Designing a minibinder against a bacterial glutathione-dependent formaldehyde-activating enzyme

Target sequence: MHEAMTGGCLCGGVRYVATEVFDVVYCHCATCRRRSGAPVSLNLIVPKAAFALVQGEPSRFRSSAVGERCFCGTCGTPLFFVEDDGPFVSVSHGTLDQASRVLPKAHQWTGDGLSWFVLHDHLPRFADGRLSHPARR

Starting binder: MSDDDEELTDEELEELIELIVKDPDANPAIFLILKIVYRKNIELLEKLFKRLKEYADNPYVAYLYRYAKVWLPYLKSQ

In silico complex, binder last:
Amino acid sequence: MHEAMTGGCLCGGVRYVATEVFDVVYCHCATCRRRSGAPVSLNLIVPKAAFALVQGEPSRFRSSAVGERCFCGTCGTPLFFVEDDGPFVSVSHGTLDQASRVLPKAHQWTGDGLSWFVLHDHLPRFADGRLSHPARR
Amino acid sequence: MSDDDEELTDEELEELIELIVKDPDANPAIFLILKIVYRKNIELLEKLFKRLKEYADNPYVAYLYRYAKVWLPYLKSQ
């Protein structure tokens, strides 16, 4: 039995609920770095059926052929990545109310990672690809 | 030209599964899964799913198997 997770943007204008968390993954790719403004992103992988907006509407940016990056149009907080064709929503971990209780499970795209940014854990590391969101070619 | 014209034979699939089992740090399985999902090849994903299940005591295989369990029904529902 898993407790529902809640979260939102910095200003409080966009709020969501995730009733199931399928996976929690660091992404080292250059896109995640540029979008987040941080050396790595940490993302919740949430089934679409378990995700709901409960307040407000995010702004959307079509960053690729496969999906849209969602953010708060008022405060700029990066919130979600939503695939056009897939079972998951990717949610920015740092927007969780319960962030301290949601632990990472793996690293993806470590081949793109910054060589000076090293996390000391024993989690599985995948040099390429993202199992929740197949890369476009 | 399209990646949809490339297919993996049954022999190539077996070789890739053996590679994953023998070298759990290798990442070729990620490329295989991405190719299968990208091309929406349900038959090949079903074959991969059955093989991954047989080796689920390997932590990298178990991780891949877990995602295949979600992707397979999703693609079939399209």

All structures and effects on binding described here are computed estimates, untested by experiment.

Does the binder gain or lose affinity with Leu64→Gly and Arg66→Ile? It is predicted to lose a great deal, and no reliable bound structure emerges. In the starting design's fourth helix, Leu64 rests against target Leu131, while Arg66 lies along target Phe22 and hydrogen-bonds to its backbone. Glycine removes the packing surface and tends to weaken helices, and isoleucine cannot make that side-chain bond. The starting binder remains the working design.

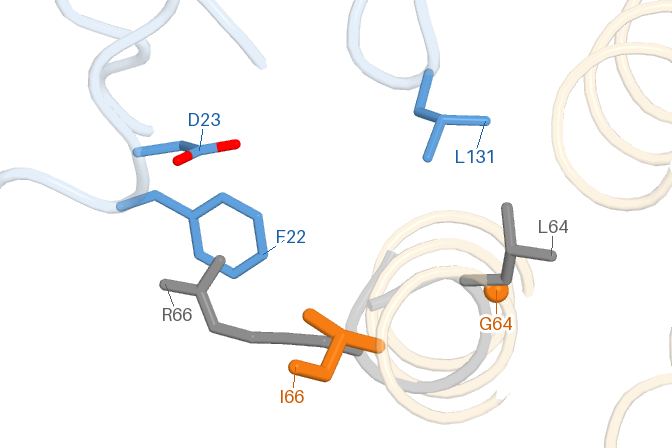
Arg66→Ile and Leu64→Gly laid onto the earlier pose near target Phe22, Asp23 and Leu131, with old side chains gray, new ones orange and target residues blue. Here and below, any dashes link polar atoms that lie close in one sampled model; the text follows the consensus of the predictions, so the two can differ.

Do Asn27→Glu and Tyr63→Met leave binding unchanged? No, predicted binding goes down, and the binder's placement becomes uncertain. Asn27, in the second helix, only grazes the target, but Tyr63 hydrogen-bonds to target Asp23 and packs against target Ala106, Phe126 and Leu131. Flexible methionine may be a poor replacement for that flat ring.

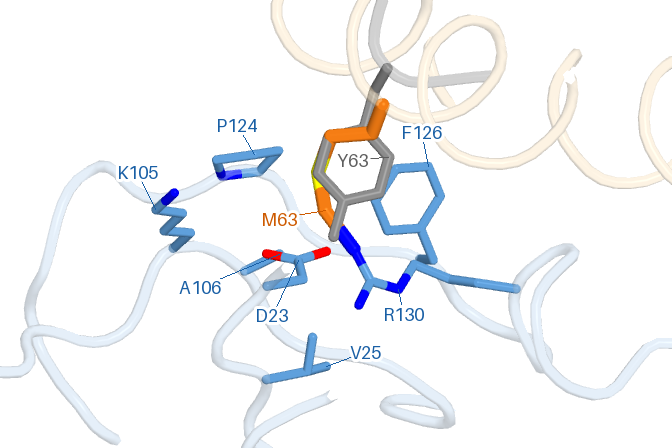
Tyr63→Met, with target residues including Asp23, Ala106 and Phe126.

With Ile33→Arg, Lys40→Ser and Arg66→Ile, is it true that the binder binds less well? True, according to the prediction, which offers no dependable pose. Ile33 has no lasting contact, but the binder's loop residue Lys40 forms a salt bridge with target Asp85. Short, neutral serine cannot replace it, and Arg66's hydrogen bond is again given up, so either loss could matter.

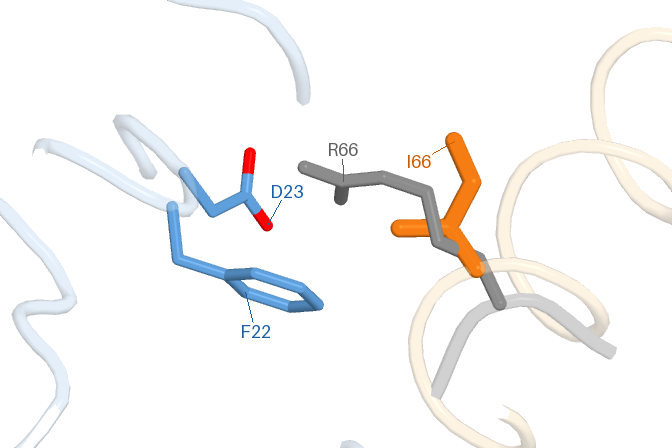
Arg66→Ile beside target Phe22 and Asp23.

Would you expect Arg66→Glu with Val70→Ile to improve, impair or maintain binding? The pair likely impairs it, leaving the modeled arrangement in doubt. Isoleucine only slightly enlarges Val70, which sits against target Phe22, Pro87 and Phe88. Glutamate is the more drastic change, since it cannot donate arginine's hydrogen bond and may bring negative charge near target Asp23.

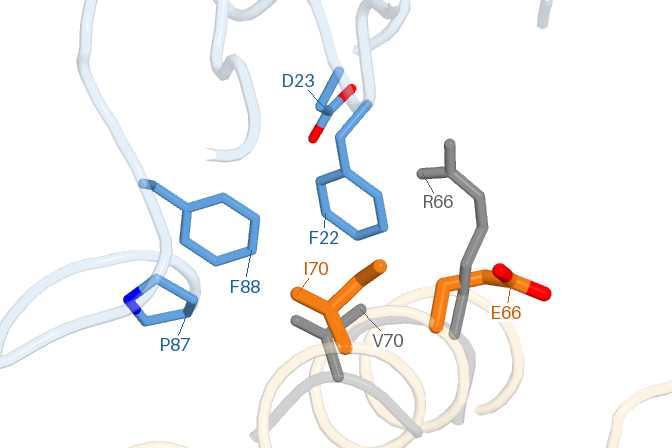
Val70→Ile and Arg66→Glu near target Phe22, Asp23, Pro87 and Phe88.

Is combining Ile30→Val, Arg66→Tyr and Trp71→Tyr harmful or helpful? Very harmful, the prediction suggests, with no trustworthy complex to inspect. Ile30 packs on target Phe126, while Trp71 covers target Gly86, Pro87 and Pro134 and hydrogen-bonds to the backbone of target Leu131. Both replacements are smaller and may leave gaps, on top of the loss of Arg66.

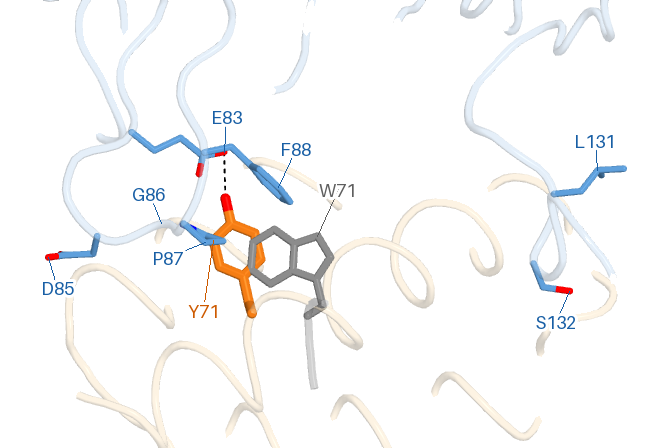
Trp71→Tyr, with target residues including Gly86, Pro87 and Leu131.

Does a design with Asp25→Ala, Asn27→Gln and Tyr63→Phe gain or lose affinity? It gains a great deal of predicted affinity and becomes the working design. The binder shifts on the target. Phe63 lacks the hydroxyl that bonded to target Asp23, and now packs against target Phe22, Asp23, Arg130 and Leu131. Ala25 brushes target Phe126, and Gln27 skims target Asp128 and Gly129.

Elsewhere, binder Leu34 reaches target Leu131, and binder Tyr38 hydrogen-bonds to target Glu83 and packs on target His133. Binder Tyr67 loses its own bond to target Asp23, and some packing by binder Val37 and Tyr60 disappears. A nonpolar ring at 63 may allow a better overall fit, but the three substitutions share the credit.

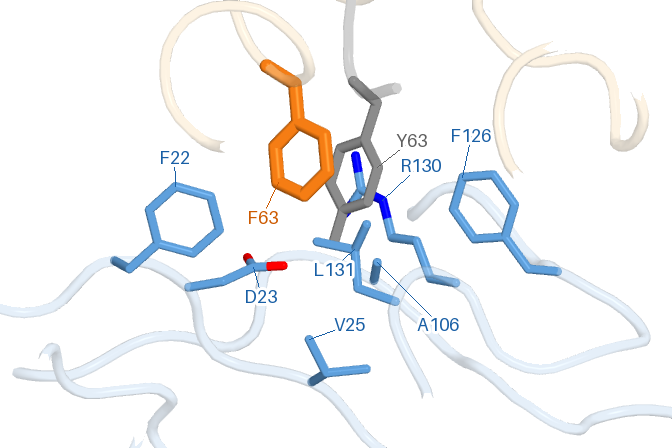
Tyr63→Phe, with target residues including Phe22, Asp23, Arg130 and Leu131.

Do Met1→Gly and Gln27→Glu leave binding unchanged? No, predicted binding goes up, and both are carried forward. Position 1 makes no steady contact either way. Glu27 forms a salt bridge with target Arg137, which may outweigh the like charge of nearby target Asp128. Binder Phe31 also meets target Arg137, and binder Ile30 meets target Leu131. Glutamate at 27 failed earlier alongside Met63, so its value may depend on the rest of the interface.

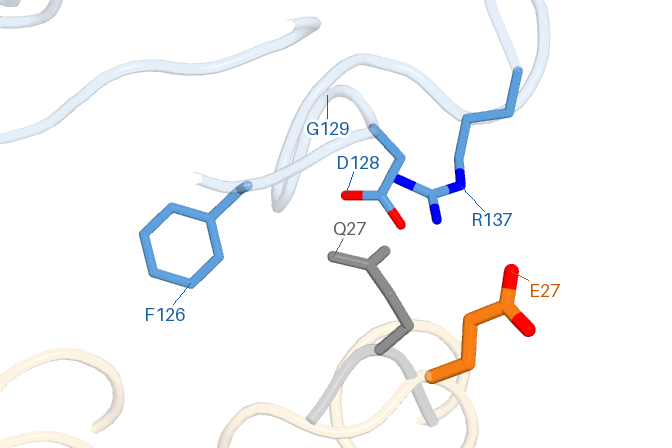
Gln27→Glu with target Phe126, Asp128, Gly129 and Arg137.

Is it true that Leu34→Val, Leu64→Ala and Tyr67→Glu weaken binding? True, and the predicted loss is large, with no convincing pose. All three original side chains press on target Leu131, and Tyr67 also contacts target Phe22 and Phe88. Shortening both leucines and placing a charge against this oily surface probably undoes the center of the interface.

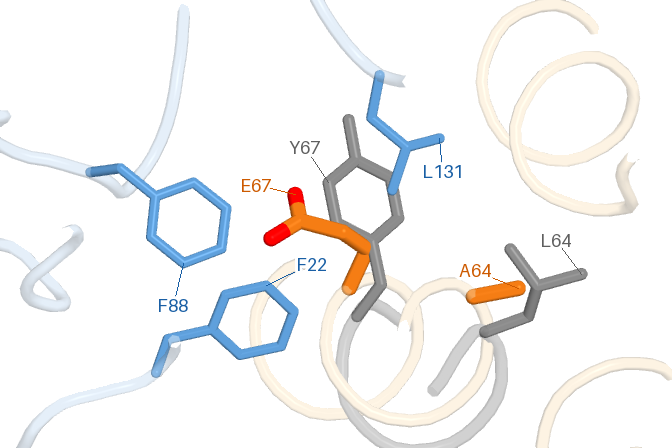
Tyr67→Glu and Leu64→Ala laid onto the earlier pose near target Phe22, Phe88 and Leu131.

Would Glu6→Leu, Arg66→Ile and Tyr74→Trp improve, impair or maintain binding? They likely impair it severely, and the model cannot place the binder with confidence. Glu6 has no regular target partner. Tyr74 packs on target Gly86 and Pro87 and hydrogen-bonds to the backbone of the glycine. Replacing it along with Arg66 puts hydrogen bonds to two stretches of target backbone at risk.

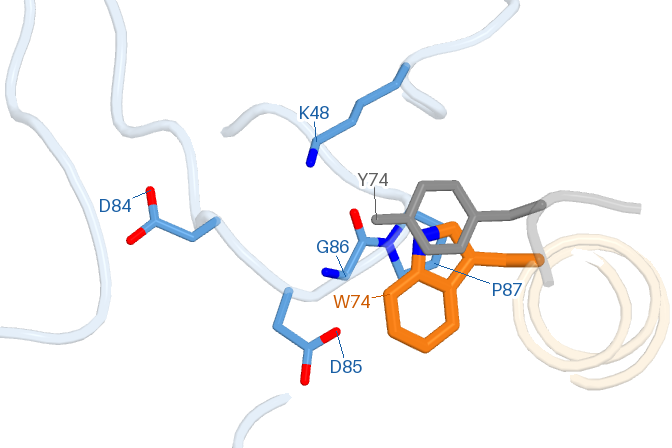
Tyr74→Trp, with target residues including Asp85, Gly86 and Pro87.

Is the combination of Asp3→Tyr, Ala68→Val and Val70→Ile harmful or helpful? Helpful, by prediction, and it becomes the working design. Positions 3 and 68 have no steady target contact before or after. Ile70 keeps valine's contacts with target Pro47, Pro87 and Phe88 and also reaches target Phe22, while binder Pro24 settles against target Phe126. The extra carbon plausibly fills the hydrophobic patch better, although the other substitutions may act indirectly. This also points toward Arg66→Glu as the trouble when Ile70 first appeared.

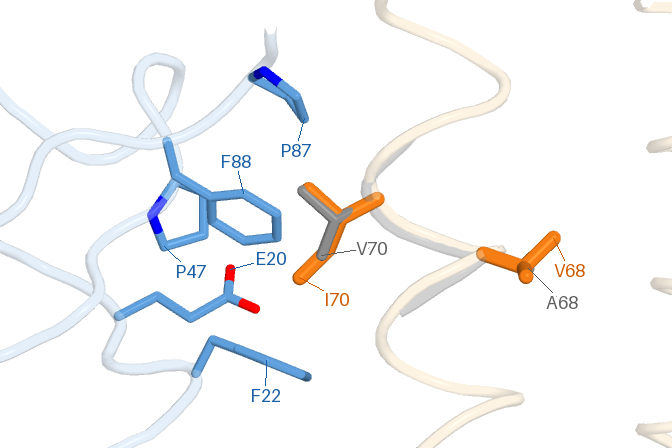
Val70→Ile and Ala68→Val, with target residues including Phe22, Pro47, Pro87 and Phe88.

Is affinity gained or lost with Glu27→Gln, Ile30→His and Lys35→Arg? The prediction is a loss. In the working design, Glu27 lies near target Asp128 and no longer shows its salt bridge, so neutral glutamine might seem a relief. His30 keeps isoleucine's contact with target Leu131 and adds target Phe126, and position 35 stays out of contact. However, binder Pro24 and Ala25 leave target Phe126, and binder Phe31 trades target Arg137 for Asp128. These losses, or histidine's greater polarity, may outweigh the new contacts.

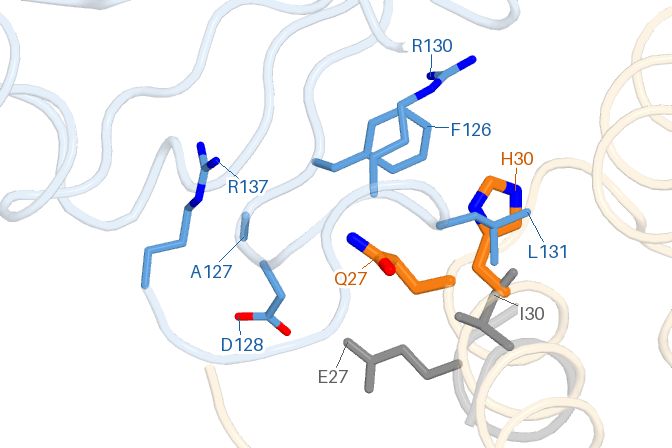
Ile30→His and Glu27→Gln, with target residues including Phe126, Asp128, Leu131 and Arg137.

Do Lys35→Arg and Tyr74→Trp leave binding unchanged? No, computed binding goes down. Arg35, like the lysine, has no lasting contact. Trp74 still covers target Asp85, Gly86 and Pro87 but loses the backbone hydrogen bond, suggesting that a larger ring cannot make up for tyrosine's hydroxyl. Binder Pro24 and Ala25 again come away from target Phe126.

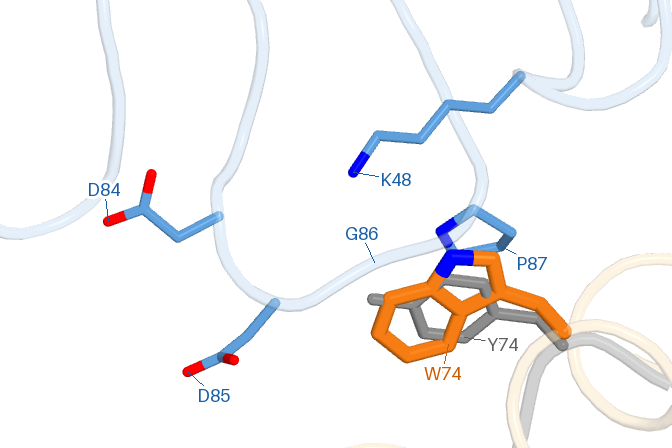
Tyr74→Trp beside the target loop containing Asp84, Asp85, Gly86 and Pro87.

With Ile30→His, Lys35→Arg and Tyr74→Trp together, is it true that binding falls below that of the working design? True, it is predicted to bind less well. His30 contacts target Phe126 in place of Leu131, and binder Pro24 loses its hold on target Phe126. Arg35 still finds no partner, and Trp74 again packs without the hydrogen bond. Histidine does not rescue the previous pair.

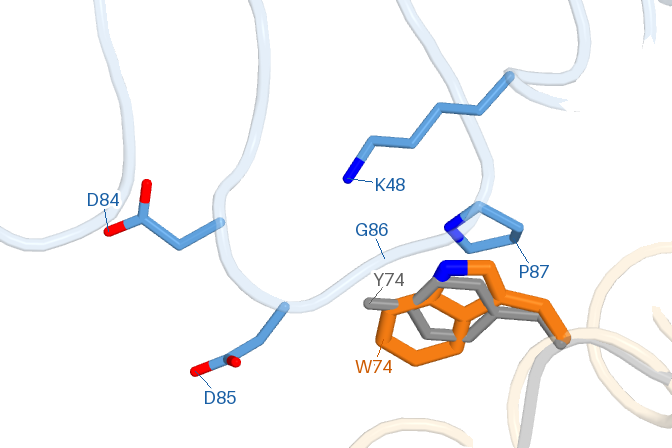
Tyr74→Trp with target Lys48 and Asp84 through Pro87.

Should Glu27→Gln with Tyr74→Trp improve, impair or maintain binding? The pair is expected to impair it. Gln27 removes the like charge beside target Asp128 but makes no stable contact of its own. Binder Pro24 and Ala25 lose target Phe126, and binder Leu64 loses target Leu131. Trp74 once more lacks the bond to target Gly86. That recurring loss argues for tyrosine, although Tyr74→Trp is never tested alone.

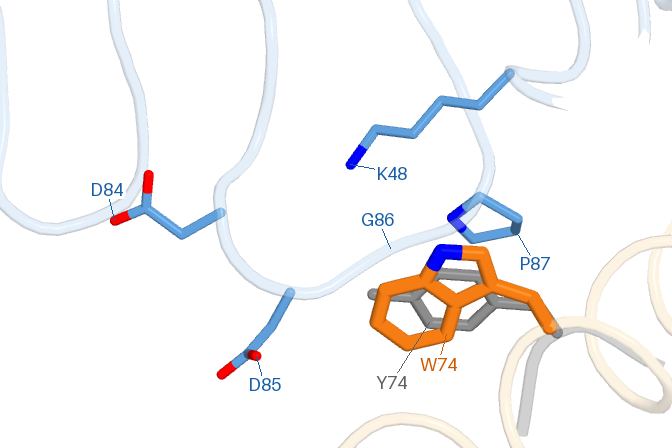
Tyr74→Trp near target Asp85, Gly86 and Pro87.

Are Lys40→Met, Tyr67→Arg and Tyr74→Gly harmful or helpful? Strongly harmful in the prediction, which settles on no clear pose. Methionine cannot form Lys40's salt bridge with target Asp85, and glycine offers neither Tyr74's ring nor its hydroxyl. Arginine replaces the ring that lies against target Phe22, Phe88 and Leu131. Designs with either charge at 67 have now fared badly, consistent with a hydrophobic site.

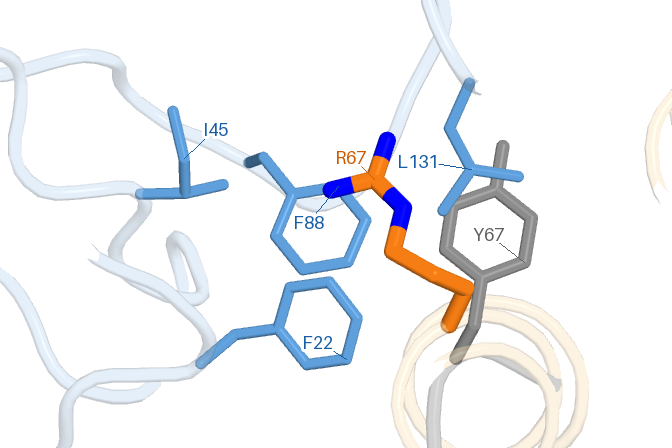
Tyr67→Arg laid onto the earlier pose near target Phe22, Ile45, Phe88 and Leu131.

Does the binder gain or lose affinity with Ala25→Glu, Phe63→Trp and Trp71→Ala? It loses much of its predicted affinity. Glu25 still packs on target Phe126, and Trp63 keeps most of phenylalanine's packing while hydrogen-bonding to target Asp23. Ala71, however, only grazes target Pro87, where tryptophan covered both it and Gly86. Binder Ile30 and Leu64 also lose target Leu131, and new contacts with target Pro134 and Asp85 do not appear to compensate. The missing ring at 71 is a plausible cause, though a bulkier residue at 63 could contribute.

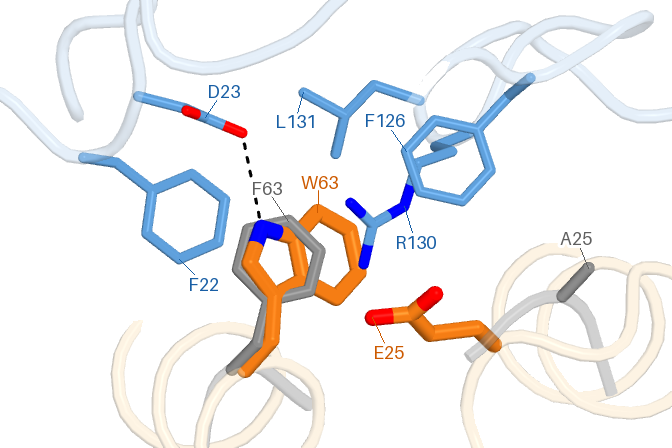
Phe63→Trp and Ala25→Glu near target Phe22, Asp23, Phe126, Arg130 and Leu131.

The best design overall is the working design, carrying Met1→Gly, Asp3→Tyr, Asp25→Ala, Asn27→Glu, Tyr63→Phe, Ala68→Val and Val70→Ile. It has a confidently modeled interface and is predicted to bind far better than the starting binder.

Final binder: GSYDDEELTDEELEELIELIVKDPAAEPAIFLILKIVYRKNIELLEKLFKRLKEYADNPYVAFLYRYVKIWLPYLKSQ

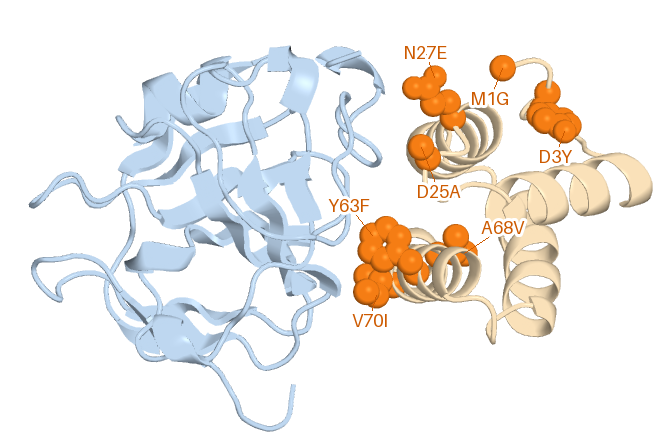
The final complex, with the target pale blue, the binder pale orange and side chains that differ from the start shown as orange spheres.

For this target, the predictions favor broad hydrophobic coverage of Leu131, Phe22, Pro87 and Phe88. The binder supplies it with aliphatic side chains at 30, 34, 64 and 70 and aromatic rings at 63, 67 and 71, with phenylalanine at 63 and isoleucine at 70 in the best design. Binder Pro24 and Ala25 add packing on target Phe126.

Around this core, the predictions favor well-placed polar groups: binder Arg66 and Tyr74 bonding to the backbones of target Phe22 and Gly86, binder Lys40 pairing with target Asp85, and binder Tyr38 bonding to target Glu83. Glutamate is tentatively preferred at 27, though its final contacts do not explain why. The predictions disfavor replacing Arg66 or Tyr74, shrinking Leu64 or Trp71, charging position 67 and putting histidine at 30. Because every design combines substitutions, each of these preferences is an inference from the pattern of results.